Target: DUF2057 family protein from *Shewanella* (possibly one domain of it), sequence: MKAQHIVLYSILLLMASQVQGASLSVGDNLKIESINGQRVNAQEVELKEGIHMVALKFSDFYVINAEDSGWVRSEPLFTRVQIEQGEAVMLQTHPLHSEEEAQEFLEDPVVNLVSNKRADGRQMLMNQSQIVTHLLQGK
Starting design, a nanobody (VHH) numbered sequentially, sequence: EVQLVESGGGQVETGGSLRLSCQASGSLFNLNWVAWFRQRPGKEREFVATILIKTNATTYGSSVKGRFTISRDNAKSTVYLQMNSLKPEDTAVYYCYAVNRKRYSWGQGTQVTVSS

Folding the sequences together gives this model.
Amino acid sequence: MKAQHIVLYSILLLMASQVQGASLSVGDNLKIESINGQRVNAQEVELKEGIHMVALKFSDFYVINAEDSGWVRSEPLFTRVQIEQGEAVMLQTHPLHSEEEAQEFLEDPVVNLVSNKRADGRQMLMNQSQIVTHLLQGK
Amino acid sequence: EVQLVESGGGQVETGGSLRLSCQASGSLFNLNWVAWFRQRPGKEREFVATILIKTNATTYGSSVKGRFTISRDNAKSTVYLQMNSLKPEDTAVYYCYAVNRKRYSWGQGTQVTVSS
């Protein structure tokens, strides 16, 4: 490997380290499926400040009974997230200790929006039917 | 769950200094960020300072920038808020706030009173 290639890699690493912005992440039982219609399938994404339409999926593993256990998974859940410049935001469920609690959560899913720059707040998630209805009402 | 215990609050005269401590129940390296918020009488909680654990990057609220410093001691699992040049407007309950990928936690708060 020639010396000029080593210098070029060093320059590229420095330039890449200047790509800074806001970030959105989710707790371990969530996954970011898409941002503004673009598929990402990640636990964390870098974003510009502003309002983003986020689609999430819930997935977690529960013991159902002494002889059975399994995954509880959701369809896509949607919410709008406003992110400030340089802010780290995470969406988290409250603690869910059983399949029953997870199913109850999915009936009316509300997560906590936690931030490194703002106090935490409630964030409603909407299924596809709910988001369509919400948009038709101009919201 | 992460437990947070604040200490170091008290009464101090205008122009004085205090250092608040926030001890976490586990390693700081398990956290995404630790922040200080405060609640002044009759006001909503407001952001004071934050430290991102992975990068050690710090950010401050505009009213405290230049006077307050957030820092940490990983060996003691403790985050500090050094408050200098205190003003009566800094009188508040100060809260430690920590986030990991499963939970967030608030401390119990510590009272800071700055007298004229």

Everything below, structures and outcomes alike, is computed by a structure prediction model, and no experiment has tested it.

## N32I

In the starting design, which serves as the first baseline, the binder's N32 sits in CDR1 and rests against the target's M90. Is the N32I mutant a predicted improvement over that baseline for binding the target?

No, it's a step backward in the predictions, by a plain margin, and the baseline stays. The model finds no reliable placement for this mutant, so its contacts can't be read. Oily isoleucine might seem a good partner for M90, so the contacts don't explain the loss.

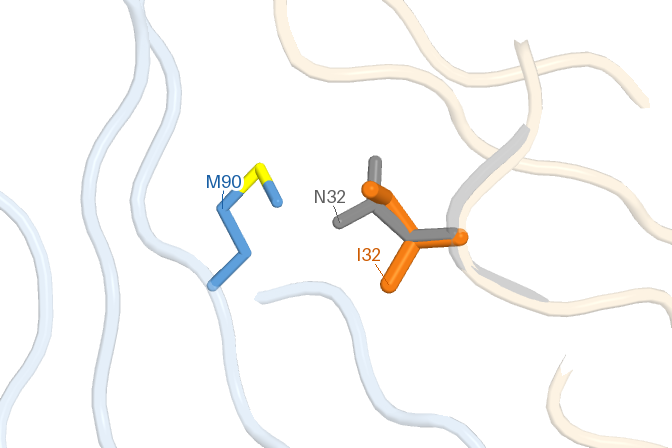
N32I in close-up, with the old side chain gray, the new one orange and the target's M90 blue. Only one of the repeated predictions is pictured each time, with dashes for its possible hydrogen bonds; only those that persist from model to model count as bonds in the text.

## R103S

The binder's R103, in CDR3, lies against the target's P95. Up, down, or flat: where does predicted binding go after R103S?

Up, plainly, and this mutant becomes the new baseline. The contact with P95 gives way to a hydrogen bond from the backbone of S103 to the target's Q92. A likely reason is size: small serine may let the loop come close enough for its backbone to take part.

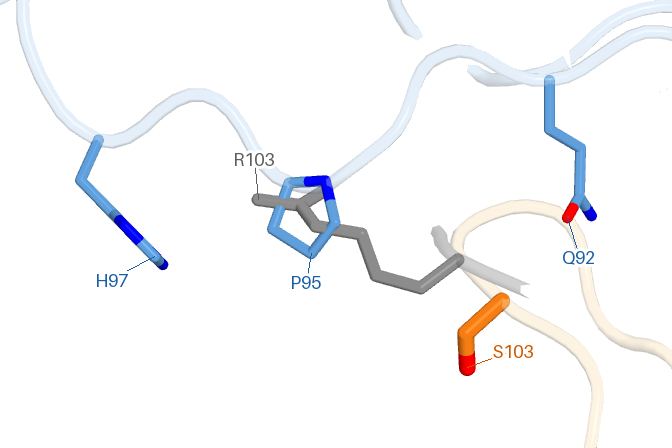
R103S in close-up, with the target's Q92, P95 and H97.

## W33F

W33, in the binder's CDR1, is a broad contact residue, touching the target's A88, V89, V114, S115 and N116. Does the W33F mutant outperform the baseline at predicted binding?

No, it is predicted to underperform by a large margin, and the baseline is kept. No dependable pose emerges, so there are no new contacts to compare. Phenylalanine is still aromatic but smaller, and it probably can't cover the same stretch of target.

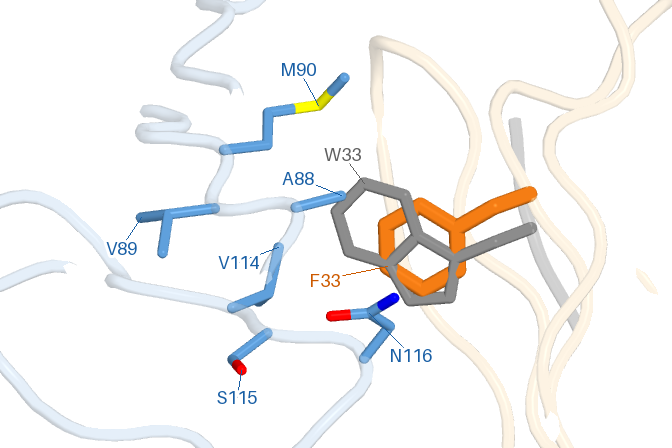
W33F in close-up, with the target's A88, V89, M90, V114, S115 and N116.

## Y104L

Y104, in CDR3, does two jobs: its ring lies against the target's N112, V114 and D120, and it hydrogen-bonds to D120. Is Y104L a gain-of-affinity replacement, as modelled?

No, it is predicted to reduce affinity, and heavily. The baseline is unchanged, and the mutant's position on the target is too uncertain to describe. Leucine is oily enough for V114 but has neither an aromatic ring nor a group that can hydrogen-bond to D120, which probably accounts for the drop.

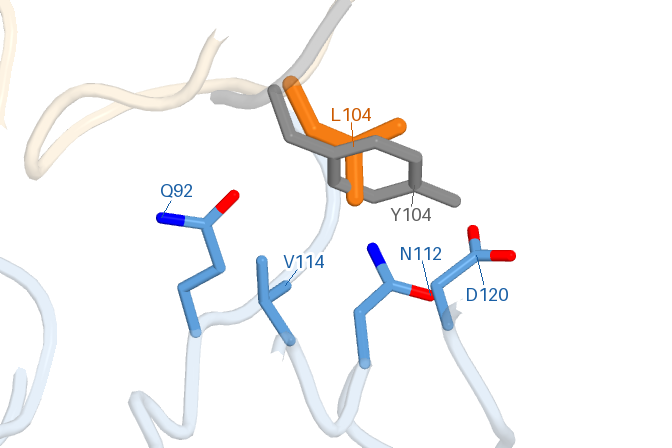
Y104L in close-up, with the target's Q92, N112, V114 and D120.

## L52F

L52, in CDR2, only grazes the target's Q20, A88 and N116. Is the L52F mutant a predicted improvement over the baseline?

Yes, a large improvement in the predictions, and F52 is carried forward. The new ring settles against A88 and N116, while W33 gives up its contact with V89. The broader, flat aromatic side chain probably fills space that leucine left loosely covered.

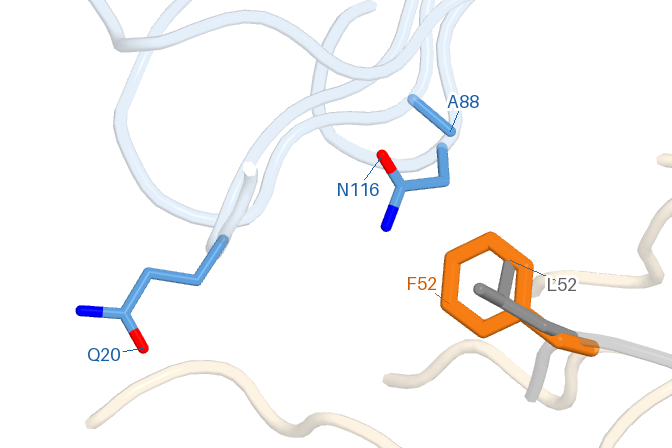
L52F in close-up, with the target's Q20, A88 and N116.

## T50D

T50, in CDR2, touches the target's N116, and its side chain hydrogen-bonds to that residue's backbone. Up, down, or flat: what is predicted for binding after T50D?

Down, by a wide margin, so the baseline holds. The model can't place this mutant with any certainty. Aspartate can also form hydrogen bonds, but it brings a negative charge where a neutral side chain sat, and that charge may be what the site doesn't tolerate.

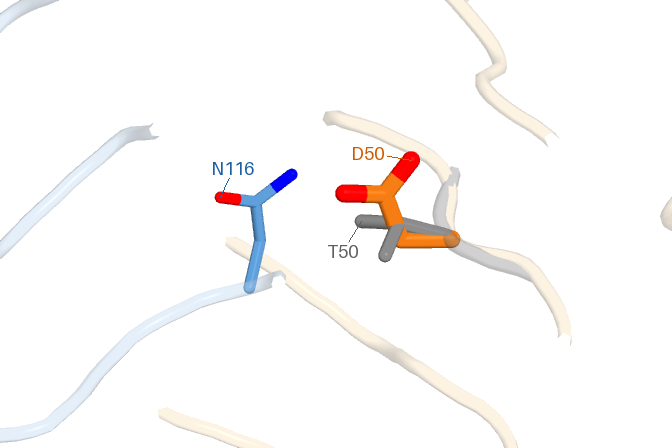
T50D in close-up, laid onto the earlier design's pose, with the target's N116.

## S103P

S103, gained earlier in CDR3, hydrogen-bonds through its backbone to the target's Q92. Does the S103P mutant outperform the baseline in predicted binding?

No, it is predicted to underperform badly, and S103 stays. The mutant has no trustworthy pose. Proline's ring stiffens the backbone, and a likely reading is that this loop can't take up the shape it needs.

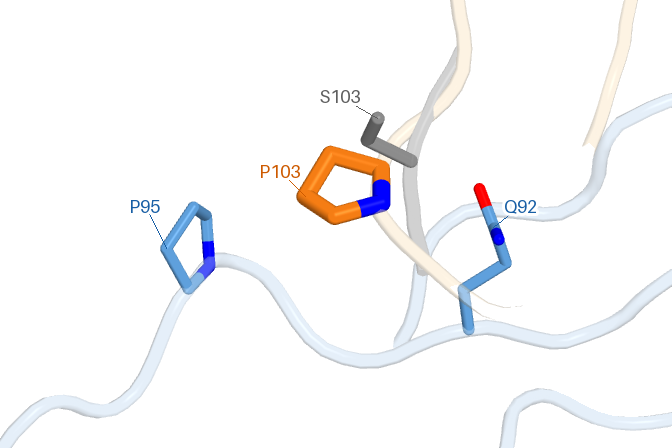
S103P in close-up, with the target's Q92 and P95.

## T50P

Back at T50, with its side-chain hydrogen bond to the backbone of the target's N116, is T50P a gain-of-affinity replacement by prediction?

No, predicted affinity falls steeply, and the baseline remains. Again no firm placement is found. Proline has no hydroxyl with which to replace threonine's hydrogen bond, and its rigidity may disturb CDR2 as well.

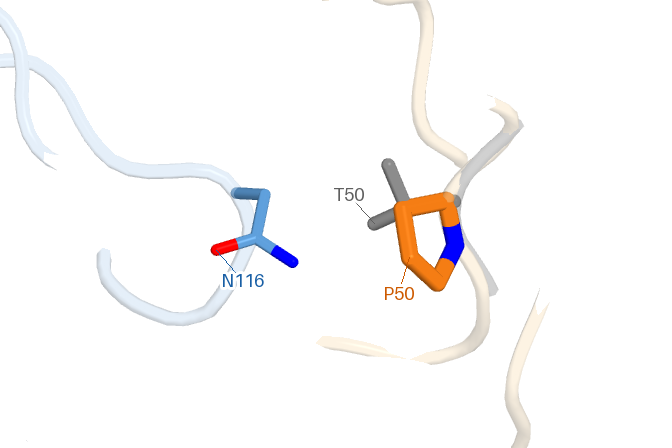
T50P in close-up, laid onto the earlier design's pose, with the target's N116.

## F52Y

F52 now lies against the target's A88 and N116. Tyrosine keeps the ring and adds one hydroxyl. Is the F52Y mutant a predicted improvement over the baseline?

No, it's a long step backward in the predictions, and F52 is retained. The mutant's pose is unsettled, so its contacts are unknown. The extra hydroxyl is the only chemical difference, which suggests that added polarity or size is unwelcome at this spot.

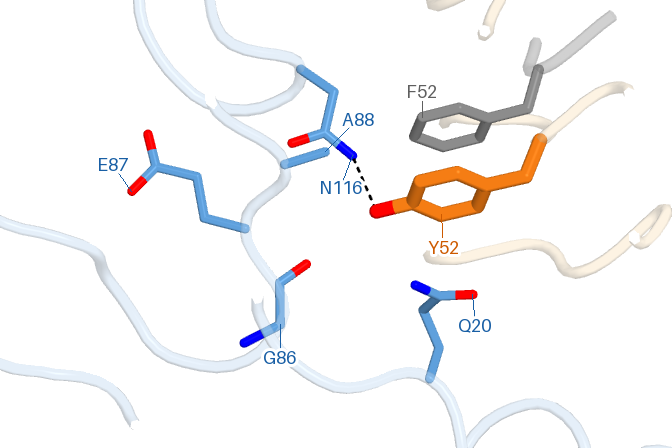
F52Y in close-up, with the target's Q20, G86, E87, A88 and N116.

## F52S

What if the ring goes altogether, and with it the contact with the target's A88 and N116? Up, down, or flat: binding, as predicted, after F52S?

Down, plainly, with no change to the baseline. S52 makes no lasting contact with the target. Elsewhere, T50 loses its hydrogen bond to the backbone of N116, and W106 loses its contact with A119. Serine is probably too small and too polar to do the work of the ring.

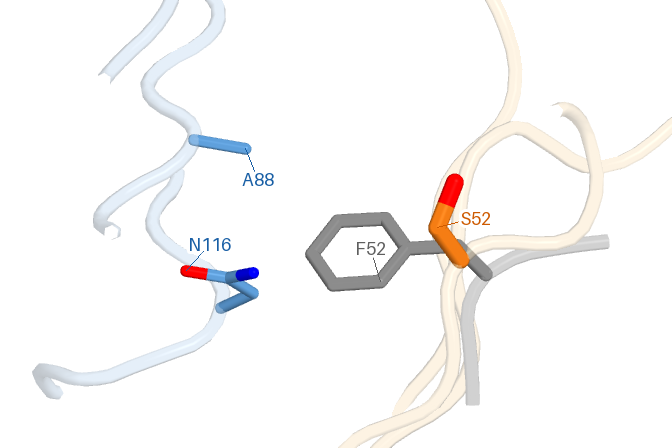
F52S in close-up, with the target's A88 and N116.

## Y97F

Y97, in CDR3, only brushes the target's V114, S115 and D120. Does the Y97F mutant outperform the baseline at predicted binding?

No, the two are predicted to perform about alike, and the baseline is kept. F97 does lie more firmly against V114, as an oily ring might, but W106 loses its contact with A119. The gain and the loss may roughly cancel.

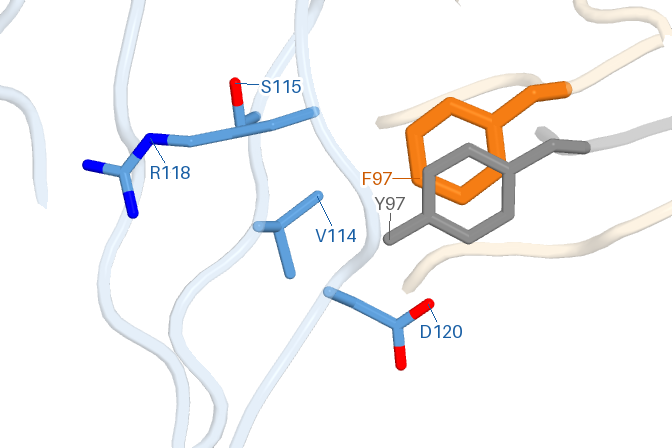
Y97F in close-up, with the target's V114, S115, R118 and D120.

## S103F

S103 still offers its backbone hydrogen bond to the target's Q92. Is S103F, which puts a large ring there, a gain-of-affinity replacement in the model?

No, predicted affinity is about unchanged, and S103 stays. F103 merely skims Q92 without the hydrogen bond, and W33 loses its contacts with A88 and M90. The listed contacts are only lost, so they don't explain why the prediction holds level.

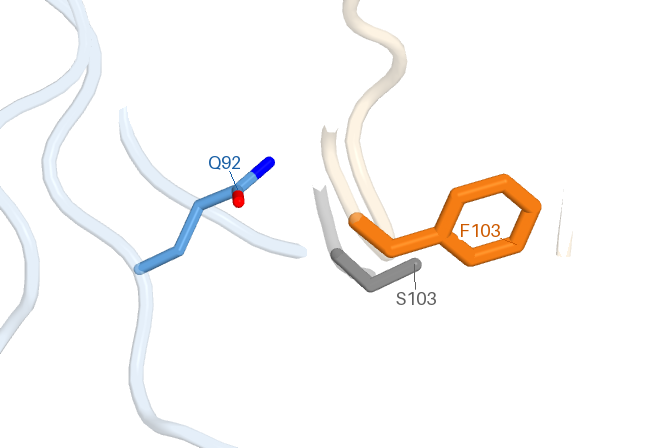
S103F in close-up, with the target's Q92.

## N100G

N100, in CDR3, also hydrogen-bonds to the target's Q92 through its backbone. Is the N100G mutant a predicted improvement over the baseline?

No, it's a plain step backward in the predictions, and N100 is kept. G100 holds no lasting contact. A57 gains a contact with Q20, and Y104 a hydrogen bond to N112, but N32 lets go of M90, and W33 of both A88 and M90. Glycine is the most flexible residue, so the loop may no longer be held in a useful shape.

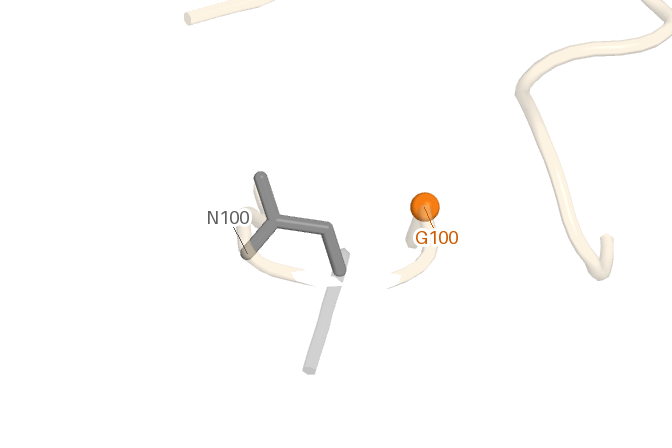
N100G in close-up, where no target residue is close enough to be drawn.

## V99A

V99, in CDR3, sits against the target's M90 and V114. Up, down, or flat: how is binding predicted to change after V99A trims that side chain?

Up, by a large margin, and A99 joins the baseline. A99 keeps M90 but drops V114, and W33 loses A88 and M90. In return, R101 touches S25 and gains a backbone hydrogen bond to Q92, though its backbone-to-backbone bond with D28 goes. K102 forms a salt bridge with D28. The smaller side chain may let the loop settle so that its charged neighbors reach the target better.

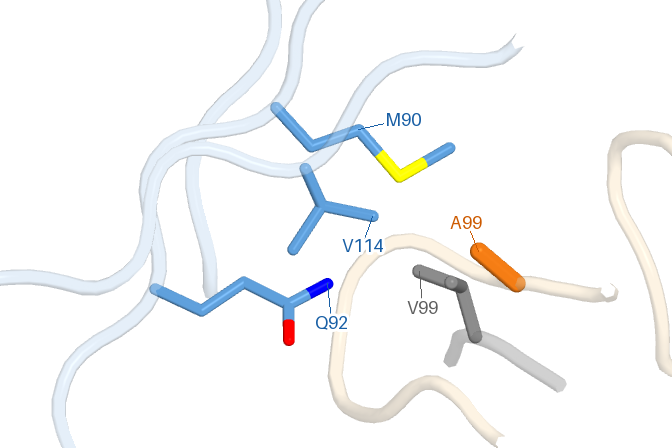
V99A in close-up, with the target's M90, Q92 and V114.

## N56H

N56, in CDR2, has no lasting contact with the target. Does the N56H mutant outperform the baseline in predicted binding?

No, they are predicted to perform about alike, and the baseline stands. H56 makes no lasting contact either, so the replacement probably has little to act on.

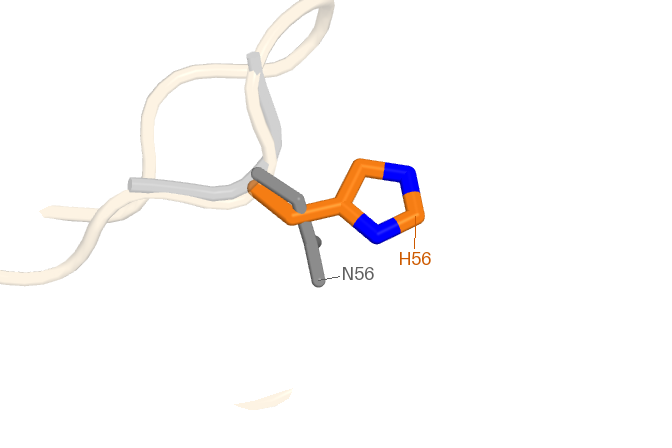
N56H in close-up, where no target residue is close enough to be drawn.

## A35Y

A35, at the end of CDR1, just grazes the target's N116. Is A35Y, a jump from a tiny side chain to a large one, a predicted gain-of-affinity replacement?

No, it is predicted to reduce affinity severely, and A35 stays. No secure pose is found. The likely trouble is bulk, in a place that had held only a methyl group.

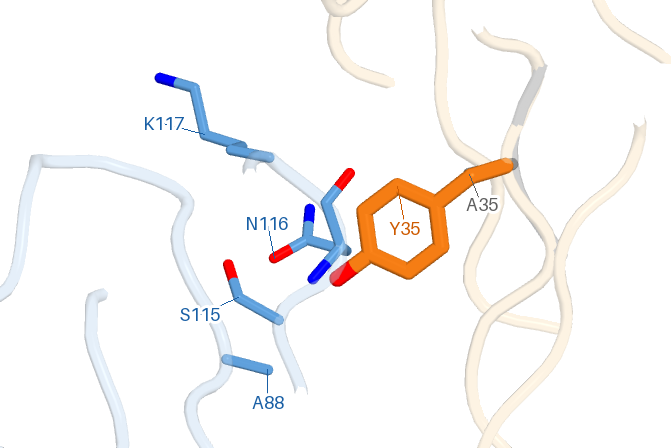
A35Y in close-up, laid onto the earlier design's pose, with the target's A88, S115, N116 and K117.

## The final design

Which design ends up best? The last baseline, which is the start plus R103S, L52F and V99A, and is predicted to bind far better than the start.

Final design sequence: EVQLVESGGGQVETGGSLRLSCQASGSLFNLNWVAWFRQRPGKEREFVATIFIKTNATTYGSSVKGRFTISRDNAKSTVYLQMNSLKPEDTAVYYCYAANRKSYSWGQGTQVTVSS

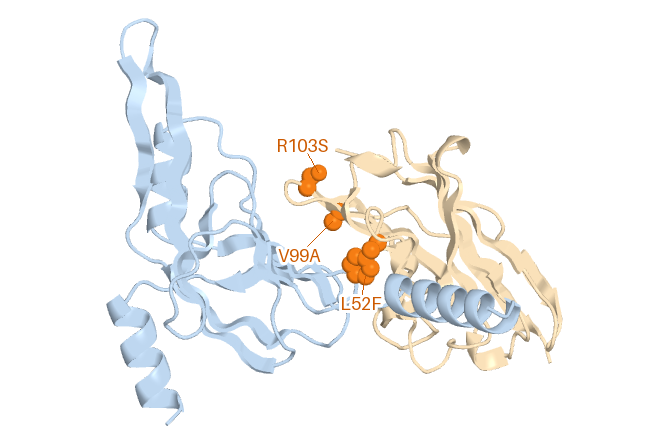
The whole final complex, with the target pale blue, the binder pale orange and the side chains that differ from the start shown as orange spheres.

## What does this target want from a binder?

The predictions favor aromatic side chains at three binder positions: W33 against V114, S115 and N116; F52 against Q20, A88 and N116; and Y104 against N112 and V114, with a hydrogen bond to D120. At 52, a plain oily ring is favored over leucine, tyrosine and serine.

They favor threonine at 50, bonded to N116, over aspartate or proline. In CDR3 they favor a small A99, alongside R101 and K102, whose positive charges pair with the target's D28. Position 103 is more forgiving: serine is preferred to arginine, and phenylalanine does about as well, so the backbone bond to Q92 doesn't seem essential there.

What do the predictions advise against? Proline at 50 or 103, glycine at 100, isoleucine at 32 and bulk at 35. Changes at 56 and 97 look nearly neutral, at least for the one replacement tried at each.